Side-chain changes in a minibinder directed at the GTPase RsgA 2

The surface covered by the binder was a patch of helices and adjoining loops on the small ribosomal subunit biogenesis GTPase RsgA 2 of Oceanobacillus iheyensis. Acidic, basic and polar side chains lay there among nonpolar ones, including isoleucine, proline and alanine. The binder was a helical miniprotein of 91 residues. All structures and binding outcomes described here were computed rather than measured.

Target sequence: MAEGRIIKALSGFYYVQSDNQQFVCKGRGLFRNKKITPLVGDYVEFEPKDDNEGYIMEIKERSNELVRPPIANIDQAIIVSSAVDPDFTTLLLDRFLVLIESKHIQPIILITKVDLLNEDQLENIKLYKQHYEKIGYRVELVSSKNQDLLPELEPYFDEKVSVFAGQSGVGKSSLINVLDPSLLLETAEISKSLGRGKHTTRHVELMKIGNGLVADTPGFSVLEFREIEAEELADSFPEFNARMHLCKFRGCMHDKEPKCAVKEAVENEEIAVFRYNHYLRFLEEIQTRKPRY

Starting binder sequence: EESEEEEEEELRRRFRRLRYRFRRFARYLAAESRDGDSGGSEARAALLEYKRESLDSFAARVGEHNREIARRFLRRLEKFFFEQRELLLLR

Co-folded model of the target and the binder:
Amino acid sequence: MAEGRIIKALSGFYYVQSDNQQFVCKGRGLFRNKKITPLVGDYVEFEPKDDNEGYIMEIKERSNELVRPPIANIDQAIIVSSAVDPDFTTLLLDRFLVLIESKHIQPIILITKVDLLNEDQLENIKLYKQHYEKIGYRVELVSSKNQDLLPELEPYFDEKVSVFAGQSGVGKSSLINVLDPSLLLETAEISKSLGRGKHTTRHVELMKIGNGLVADTPGFSVLEFREIEAEELADSFPEFNARMHLCKFRGCMHDKEPKCAVKEAVENEEIAVFRYNHYLRFLEEIQTRKPRY
Amino acid sequence: EESEEEEEEELRRRFRRLRYRFRRFARYLAAESRDGDSGGSEARAALLEYKRESLDSFAARVGEHNREIARRFLRRLEKFFFEQRELLLLR
């Protein structure tokens, strides 16, 4: 018995990385009773065979998972948000944060293109950086043109499984090129397939970047809160989560209830008002959404 | 039968959610207390209280339908919290 991680799935075969070796494994029969489908990112116990083949014997418990791309056990999501073109907004950033937190994935915030900001604009970005850092988020300001950033960024990926998130044009490809140019080619093919449908079915693959792994397909392309229930929303604001147990009423929605610890923290400037305003906006969106047909 | 499997799957989802929420709370406390040395003892106490309330809330939710399943998940929660000792110490 050996242990490893699924880094690729293709045509019913699962490519398991174990130490410095890769094994081509089958999982047939293992999952019949439970209807469990192995995912890229799964930690597995497998029985190795000759010629770097094997059989997956057990799928270990997942800490999290995504449907698009289908990946399990993601350590972090890297939100790539540009400072300009498109302009940075906290509303869009908070939407990504909620979506990522709701999937039990740790967000990291990268604000790109900061070399294009004037002094006043840069100070505004630094003020928001301070707000997000107070909540507990890691925030990095980056320029896609400066190769000096590569040694500073590589440690974030060490020993981590990461997925990228963000809108098109925010500098994801430039950032990937700084970290690992070979990964850029894979990202470009995915973008072309999304626009043209050249691939019928291609599972996500975990690609090496430094001493870590990165999904070759970005996540969180759907920005609607279709699968988030109202009571899950507050969990996705860490500074709310830290205080919700102090609300007088269990099940407090932090809106109109009296004796709300979250609202008290906003009044005391312990929670930034823009975060609370975005919470209320997202709450209303969830409470008024139409069922999909 | 199917009802028991659905209940266990729901408990598994709640278990994952609770583990994540606890880690996020610990990270939040670490970030908030970075500027104050006197805050370490208070942050540790807050983290331990959060753990206790989380265990109580989870036990209350799972308690009456299948005691063996509930007992199994409570043991896993205690193991999880034990493994998070670095967070409790606010390294």

The binder's first helix supplied most of the starting interface. Its Tyr20 lay against target Glu101, His104 and Ile105, while its Arg17 and Arg21 formed salt bridges with target Asp235. Each mutant was made from, and compared with, the best design at that point, termed the current lead.

The first mutant combined Tyr28→Asn and Glu32→Val in the first helix. Tyr28 had rested on target Ile135, Glu239 and Ala242 and hydrogen-bonded to target Arg243, with which Glu32 formed a salt bridge. With both mutations in place, predicted binding fell sharply, and the starting design was retained. The mutant could not be placed reliably on the target. Losing an aromatic ring and both links to Arg243 was a plausible cause, although the two mutations were not separated.

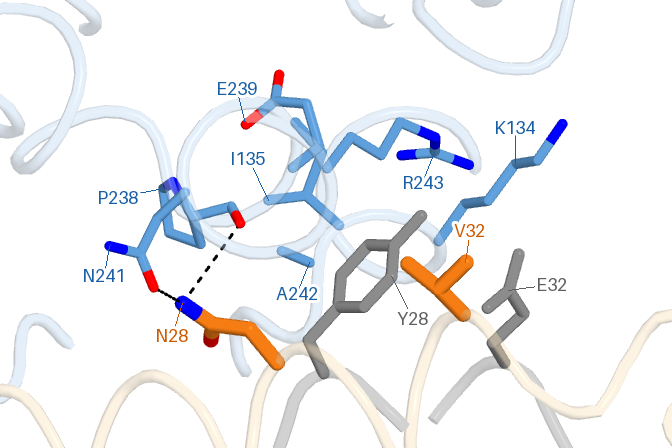
Tyr28→Asn and Glu32→Val near target Ile135, Glu239, Ala242 and Arg243, with old side chains in gray, new ones in orange and target residues in blue. These views use one predicted model apiece and draw its polar contacts as dashes; the text follows the consensus of the predictions, so the two can differ.

Arg24→Met replaced a first-helix arginine that lay against target Glu101 and Pro238 and formed a salt bridge with the former. Predicted binding after this mutation was greatly improved, and the mutant became the current lead. The methionine kept both neighbours and also reached target Asp235 and Asn241. Binder Arg27 took up the salt bridge to Glu101 and met target Gln106, while binder Arg17 lost its packing against target His104. A flexible, uncharged side chain probably suited the surface around the proline better, particularly as another arginine could pair with the nearby acid.

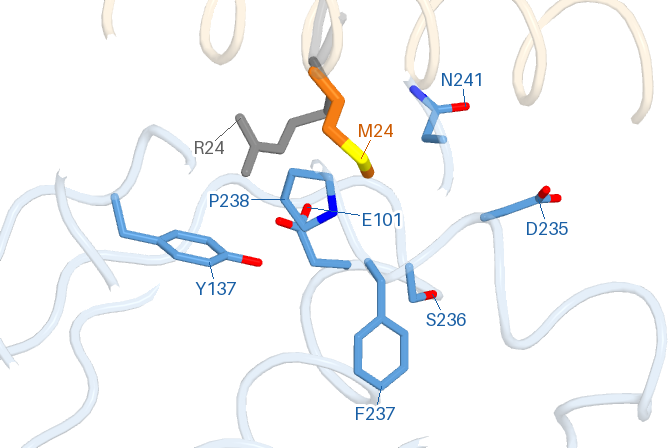
Arg24→Met among target Glu101, Asp235, Pro238 and Asn241.

Arg19→Ser and Met24→Leu were then made together in the first helix. Arg19 had only grazed target Ser63, whereas Met24 contacted target Glu101, Asp235, Pro238 and Asn241. When the pair was introduced, the prediction was for much looser binding, and neither mutation was kept. No dependable bound arrangement emerged. Branched leucine may have fitted less well than methionine, but the loss of Arg19 could also have been responsible.

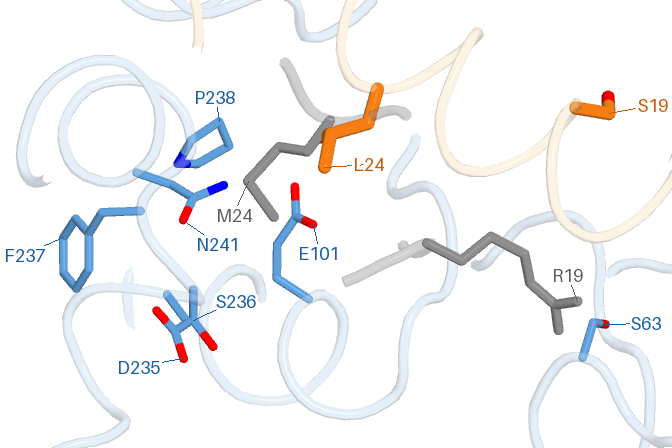
Met24→Leu and Arg19→Ser with target Ser63, Glu101, Asp235, Pro238 and Asn241.

Asp35→Ser altered a loop residue that had no lasting contact with the target. Introduced into the binder, it gave a predicted affinity that was essentially conserved, and the current lead stood. The serine made no stable contact either, consistent with a position contributing little to the interface.

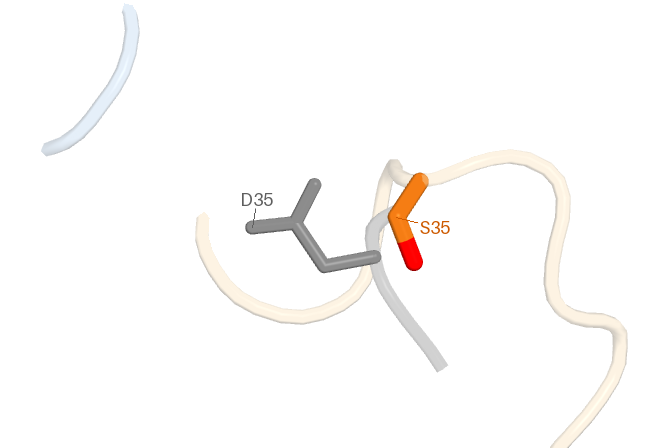
Asp35→Ser, with no target residue close enough to be drawn.

Glu49→Ser, in the second helix, likewise replaced a residue without a steady partner on the target. In brief, its predicted binding was far worse, and it was discarded. The mutant had no well-defined position on the target, and the contacts of the original glutamate did not explain so large an effect.

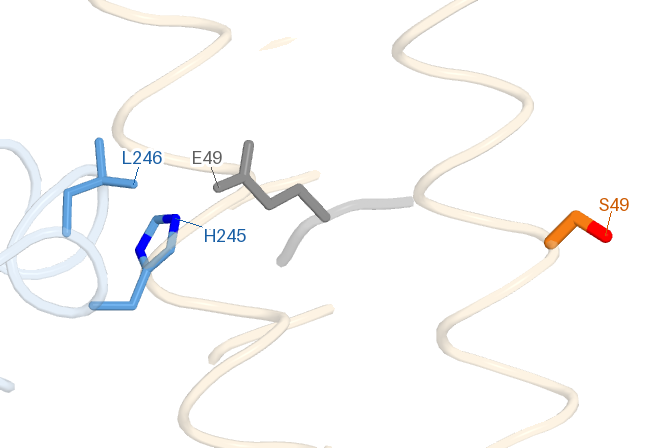
Glu49→Ser, laid onto the pose of the earlier design, near target His245 and Leu246.

The next mutant paired Arg21→Lys with the reversion Met24→Arg. In the first helix, Arg21 had formed a salt bridge with target Asp235 and hydrogen bonds with target Asn241, while Met24 lay against both, as well as target Glu101 and Pro238. With these mutations in place, modelled binding fell, and the current lead was unchanged. Lys21 kept the salt bridge and the backbone hydrogen bond but lost the side-chain bond to Asn241. Arg24 paired with Glu101 again and hydrogen-bonded to target Gln106, but lacked the methionine's contacts with Asp235 and Asn241, and binder Arg27 lost its bridge to Glu101. Given the earlier result at position 24 alone, the reversion was the likelier cause.

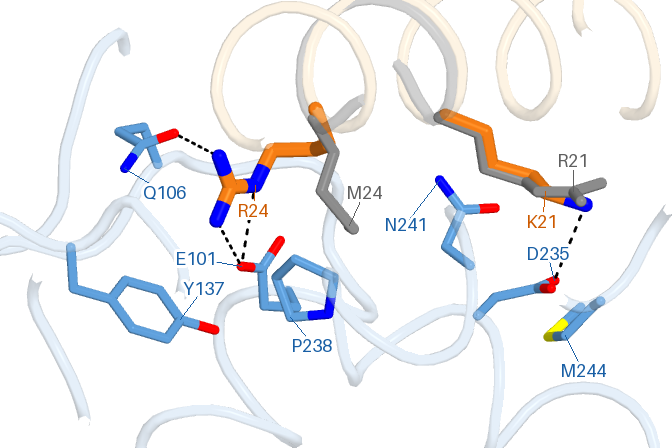
Met24→Arg and Arg21→Lys with target Glu101, Gln106, Asp235, Pro238 and Asn241.

Glu53→Ala shortened a second-helix side chain that leaned on target His245. Computed binding after the change was improved, and the mutation was carried forward. Alanine still touched His245, and binder Tyr50 now met that histidine too, while binder Met24 gained contact with target Ser236. The small, helix-favouring residue may have let the second helix settle more closely against the target.

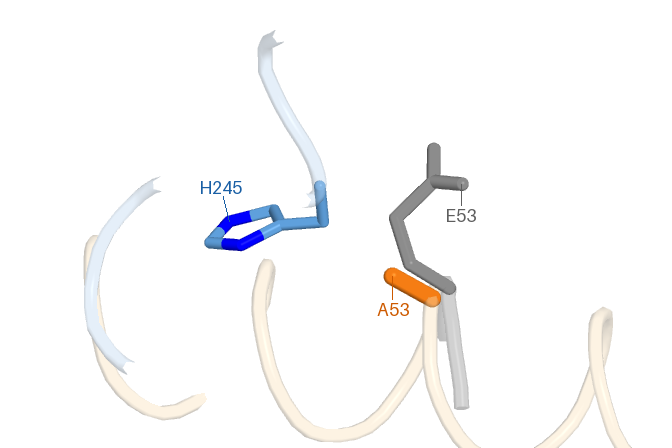
Glu53→Ala beside target His245.

Phe25→Ala in the first helix was combined with Ala60→Glu in the second. Phe25 had rested against target Ala242, and Ala60 had no persistent contact. Introducing the two led to tighter predicted binding, and this mutant became the current lead. Ala25 preserved the contact with Ala242, while Glu60 just brushed target Arg250. Elsewhere, binder Arg12 gained contact with target Glu61, binder Tyr28 reached target Pro238, and binder Glu32 recovered a salt bridge to target Arg243 that had lapsed since the start. The bridge from binder Arg27 to target Glu101 was lost. Removing the bulky ring may have allowed the first helix to reseat, and the new acid may have complemented Arg250, but neither mutation could be credited alone.

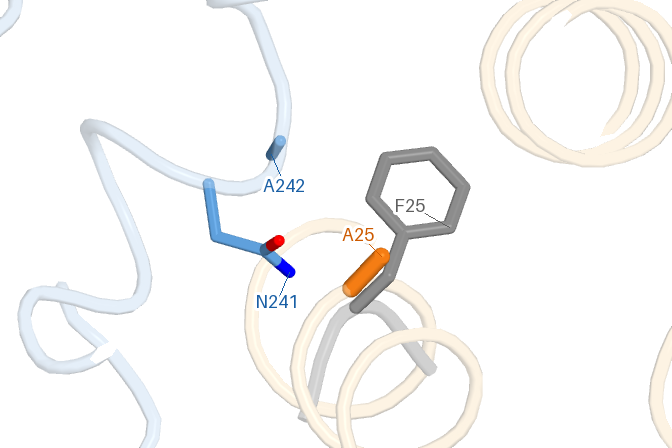
Phe25→Ala next to target Asn241 and Ala242.

Glu32→Gln neutralised a first-helix residue that paired with target Arg243 but also lay near the like charge of target Glu270. The mutant had an expected affinity close to that of the current lead and was not adopted. Glutamine hydrogen-bonded to the backbone of target Lys134 instead. This bond and relief from repulsion may have offset the lost salt bridge.

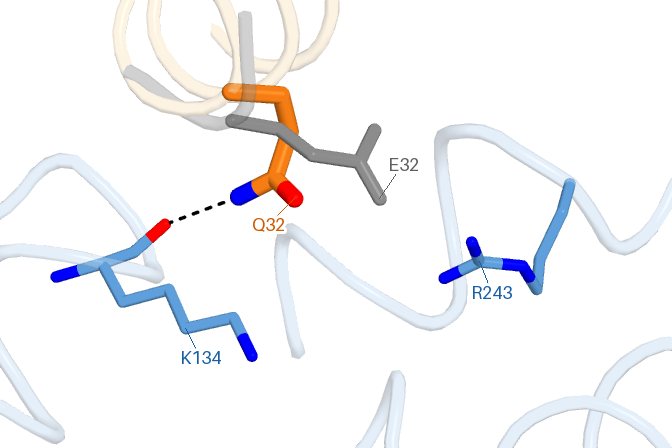
Glu32→Gln with target Lys134 and Arg243.

Arg21→Lys was next examined alone, at a stage when the arginine lay against target Asp235 and Asn241 and made polar bonds to both. In a word, its predicted effect was neutral, and arginine was retained. Lysine preserved the packing, the salt bridge and the backbone hydrogen bond, giving up only the side-chain bond to Asn241. That bond therefore seemed dispensable, which supported attributing the earlier double mutant's decline to position 24.

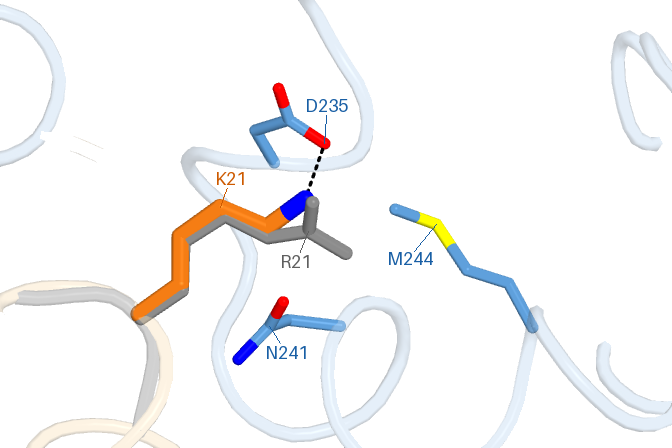
Arg21→Lys with target Asp235, Asn241 and Met244.

Glu4→Asp was introduced together with Glu49→Ser. Glu4, early in the first helix, had no regular target contact, and Glu49 by now lightly touched target His245. With both in place, predicted binding stayed about level, and neither was carried forward. Asp4 remained unengaged, Ser49 hydrogen-bonded to His245, and binder Arg21 lost its packing against target Asn241. The contrast with the earlier Glu49→Ser mutant suggested that the effect of serine depended on the rest of the sequence, perhaps on the alanine now one helical turn away at position 53.

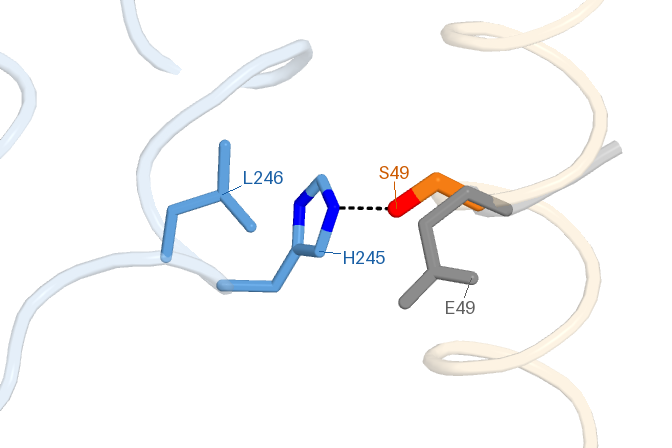
Glu49→Ser near target His245 and Leu246.

Asp35→Ser was made again in the newer background, where the loop aspartate still lacked a stable partner. Modelled binding afterwards was practically unchanged, so the current lead remained. Serine made only glancing contact with target Lys134, apparently too little to matter.

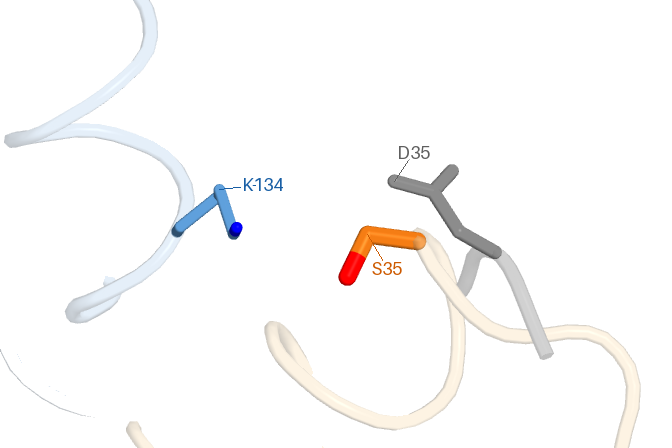
Asp35→Ser near target Lys134.

Arg19→Asn changed a first-helix residue that only skimmed target Glu61. When it was introduced, the model indicated looser binding, and the mutation was set aside. Asparagine had no sustained contact with the target. So faint an original contact hardly explained the result, although longer-range attraction to Glu61 or the poorer helix propensity of asparagine might have contributed. The result also cautioned against blaming leucine alone for the earlier Arg19→Ser and Met24→Leu outcome.

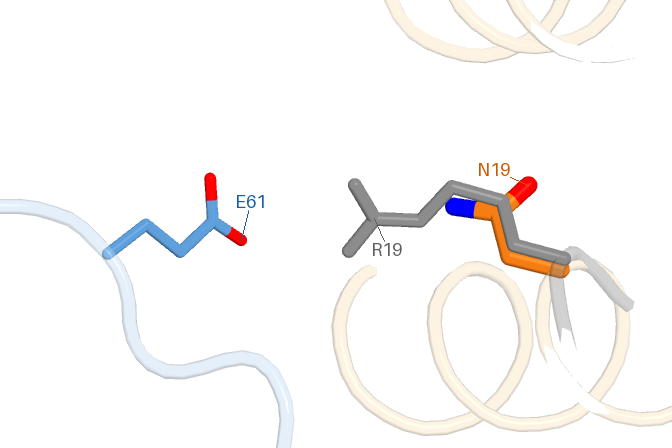
Arg19→Asn near target Glu61.

Arg12→Gln replaced another first-helix arginine, which lay against target Glu61. Placed in the binder, it left the computed affinity much as before and was not retained. Glutamine formed a hydrogen bond to Glu61, suggesting that a neutral polar side chain could serve here as well as a charged one.

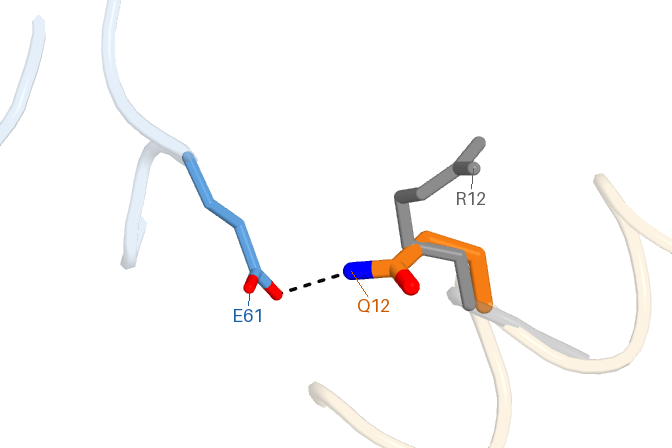
Arg12→Gln beside target Glu61.

Arg17→Ser and Glu32→Leu were combined in the first helix. Arg17 had contacted target His104 and paired with target Asp235, while Glu32 paired with target Arg243 close to target Glu270. On balance the predicted effect was neutral, and the current lead was kept. Ser17 made only marginal contact with His104, as did Leu32 with target Lys134, and binder Arg21 lost its salt bridge to Asp235 and its side-chain hydrogen bond to target Asn241. The contacts did not explain why these losses were tolerated, although exposed ion pairs often contribute little because water competes for them.

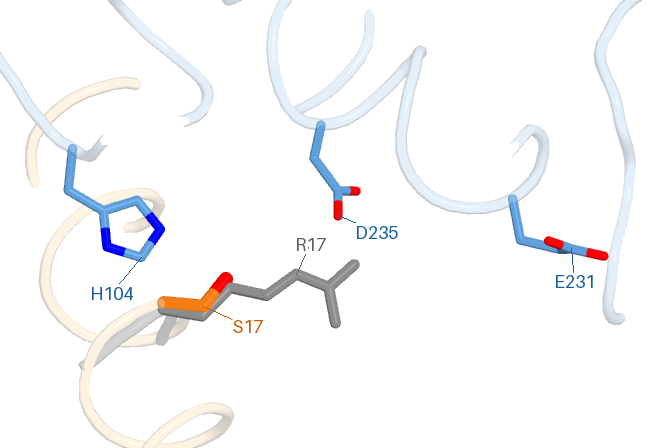
Arg17→Ser with target His104, Glu231 and Asp235.

Arg76→Leu replaced a third-helix arginine that formed a salt bridge with target Glu61. With leucine in place, expected binding held roughly steady, and the mutation was not taken up. Leucine found no lasting contact on the target, so this salt bridge too appeared to add little.

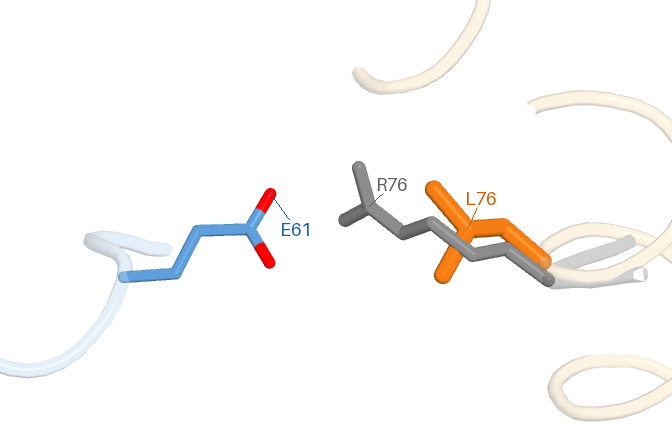
Arg76→Leu near target Glu61.

The best design overall carried Arg24→Met, Phe25→Ala, Glu53→Ala and Ala60→Glu. It was predicted to bind far better than the starting design, and its interface was modelled with confidence.

Final binder sequence: EESEEEEEEELRRRFRRLRYRFRMAARYLAAESRDGDSGGSEARAALLEYKRASLDSFAERVGEHNREIARRFLRRLEKFFFEQRELLLLR

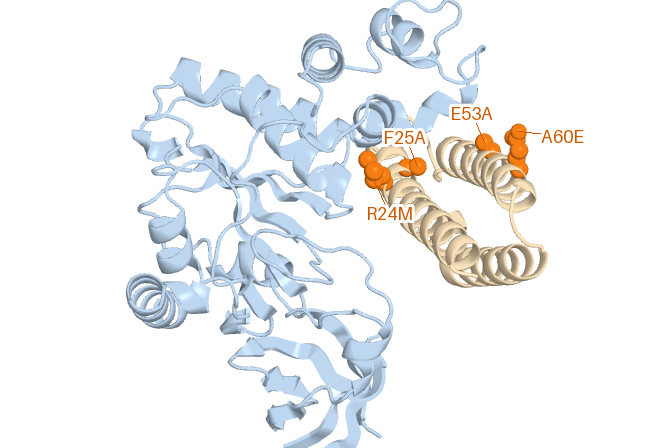
The final complex, with the target in pale blue, the binder in pale orange and the side chains that differ from the start as orange spheres.

Taken together, the predictions favoured an interface carried by binder Tyr20, Arg21, Met24 and Tyr28 in the first helix, supported by Tyr50 and Ala53 in the second. The clearest preference was for flexible, nonpolar methionine over arginine at position 24, facing target Glu101, Ser236 and Pro238. The tyrosines combined broad packing with hydrogen bonds, although Tyr20 and Tyr50 were never varied and Tyr28 was changed only in a pair. Either arginine or lysine served at position 21, opposite target Asp235. A small side chain was favoured at position 53, against target His245, and alanine at position 25, against target Ala242, was favoured in combination with binder Glu60.

The predictions argued against restoring Arg24, replacing Arg19 with a short polar residue, or removing Tyr28 and Glu32 together. Leucine at position 24 remained suspect, and serine at position 49 was tolerated in only one of two backgrounds. By contrast, the charges at binder positions 12, 17, 32, 35 and 76 were given up at little predicted cost, suggesting that this surface rewarded close packing more than additional salt bridges.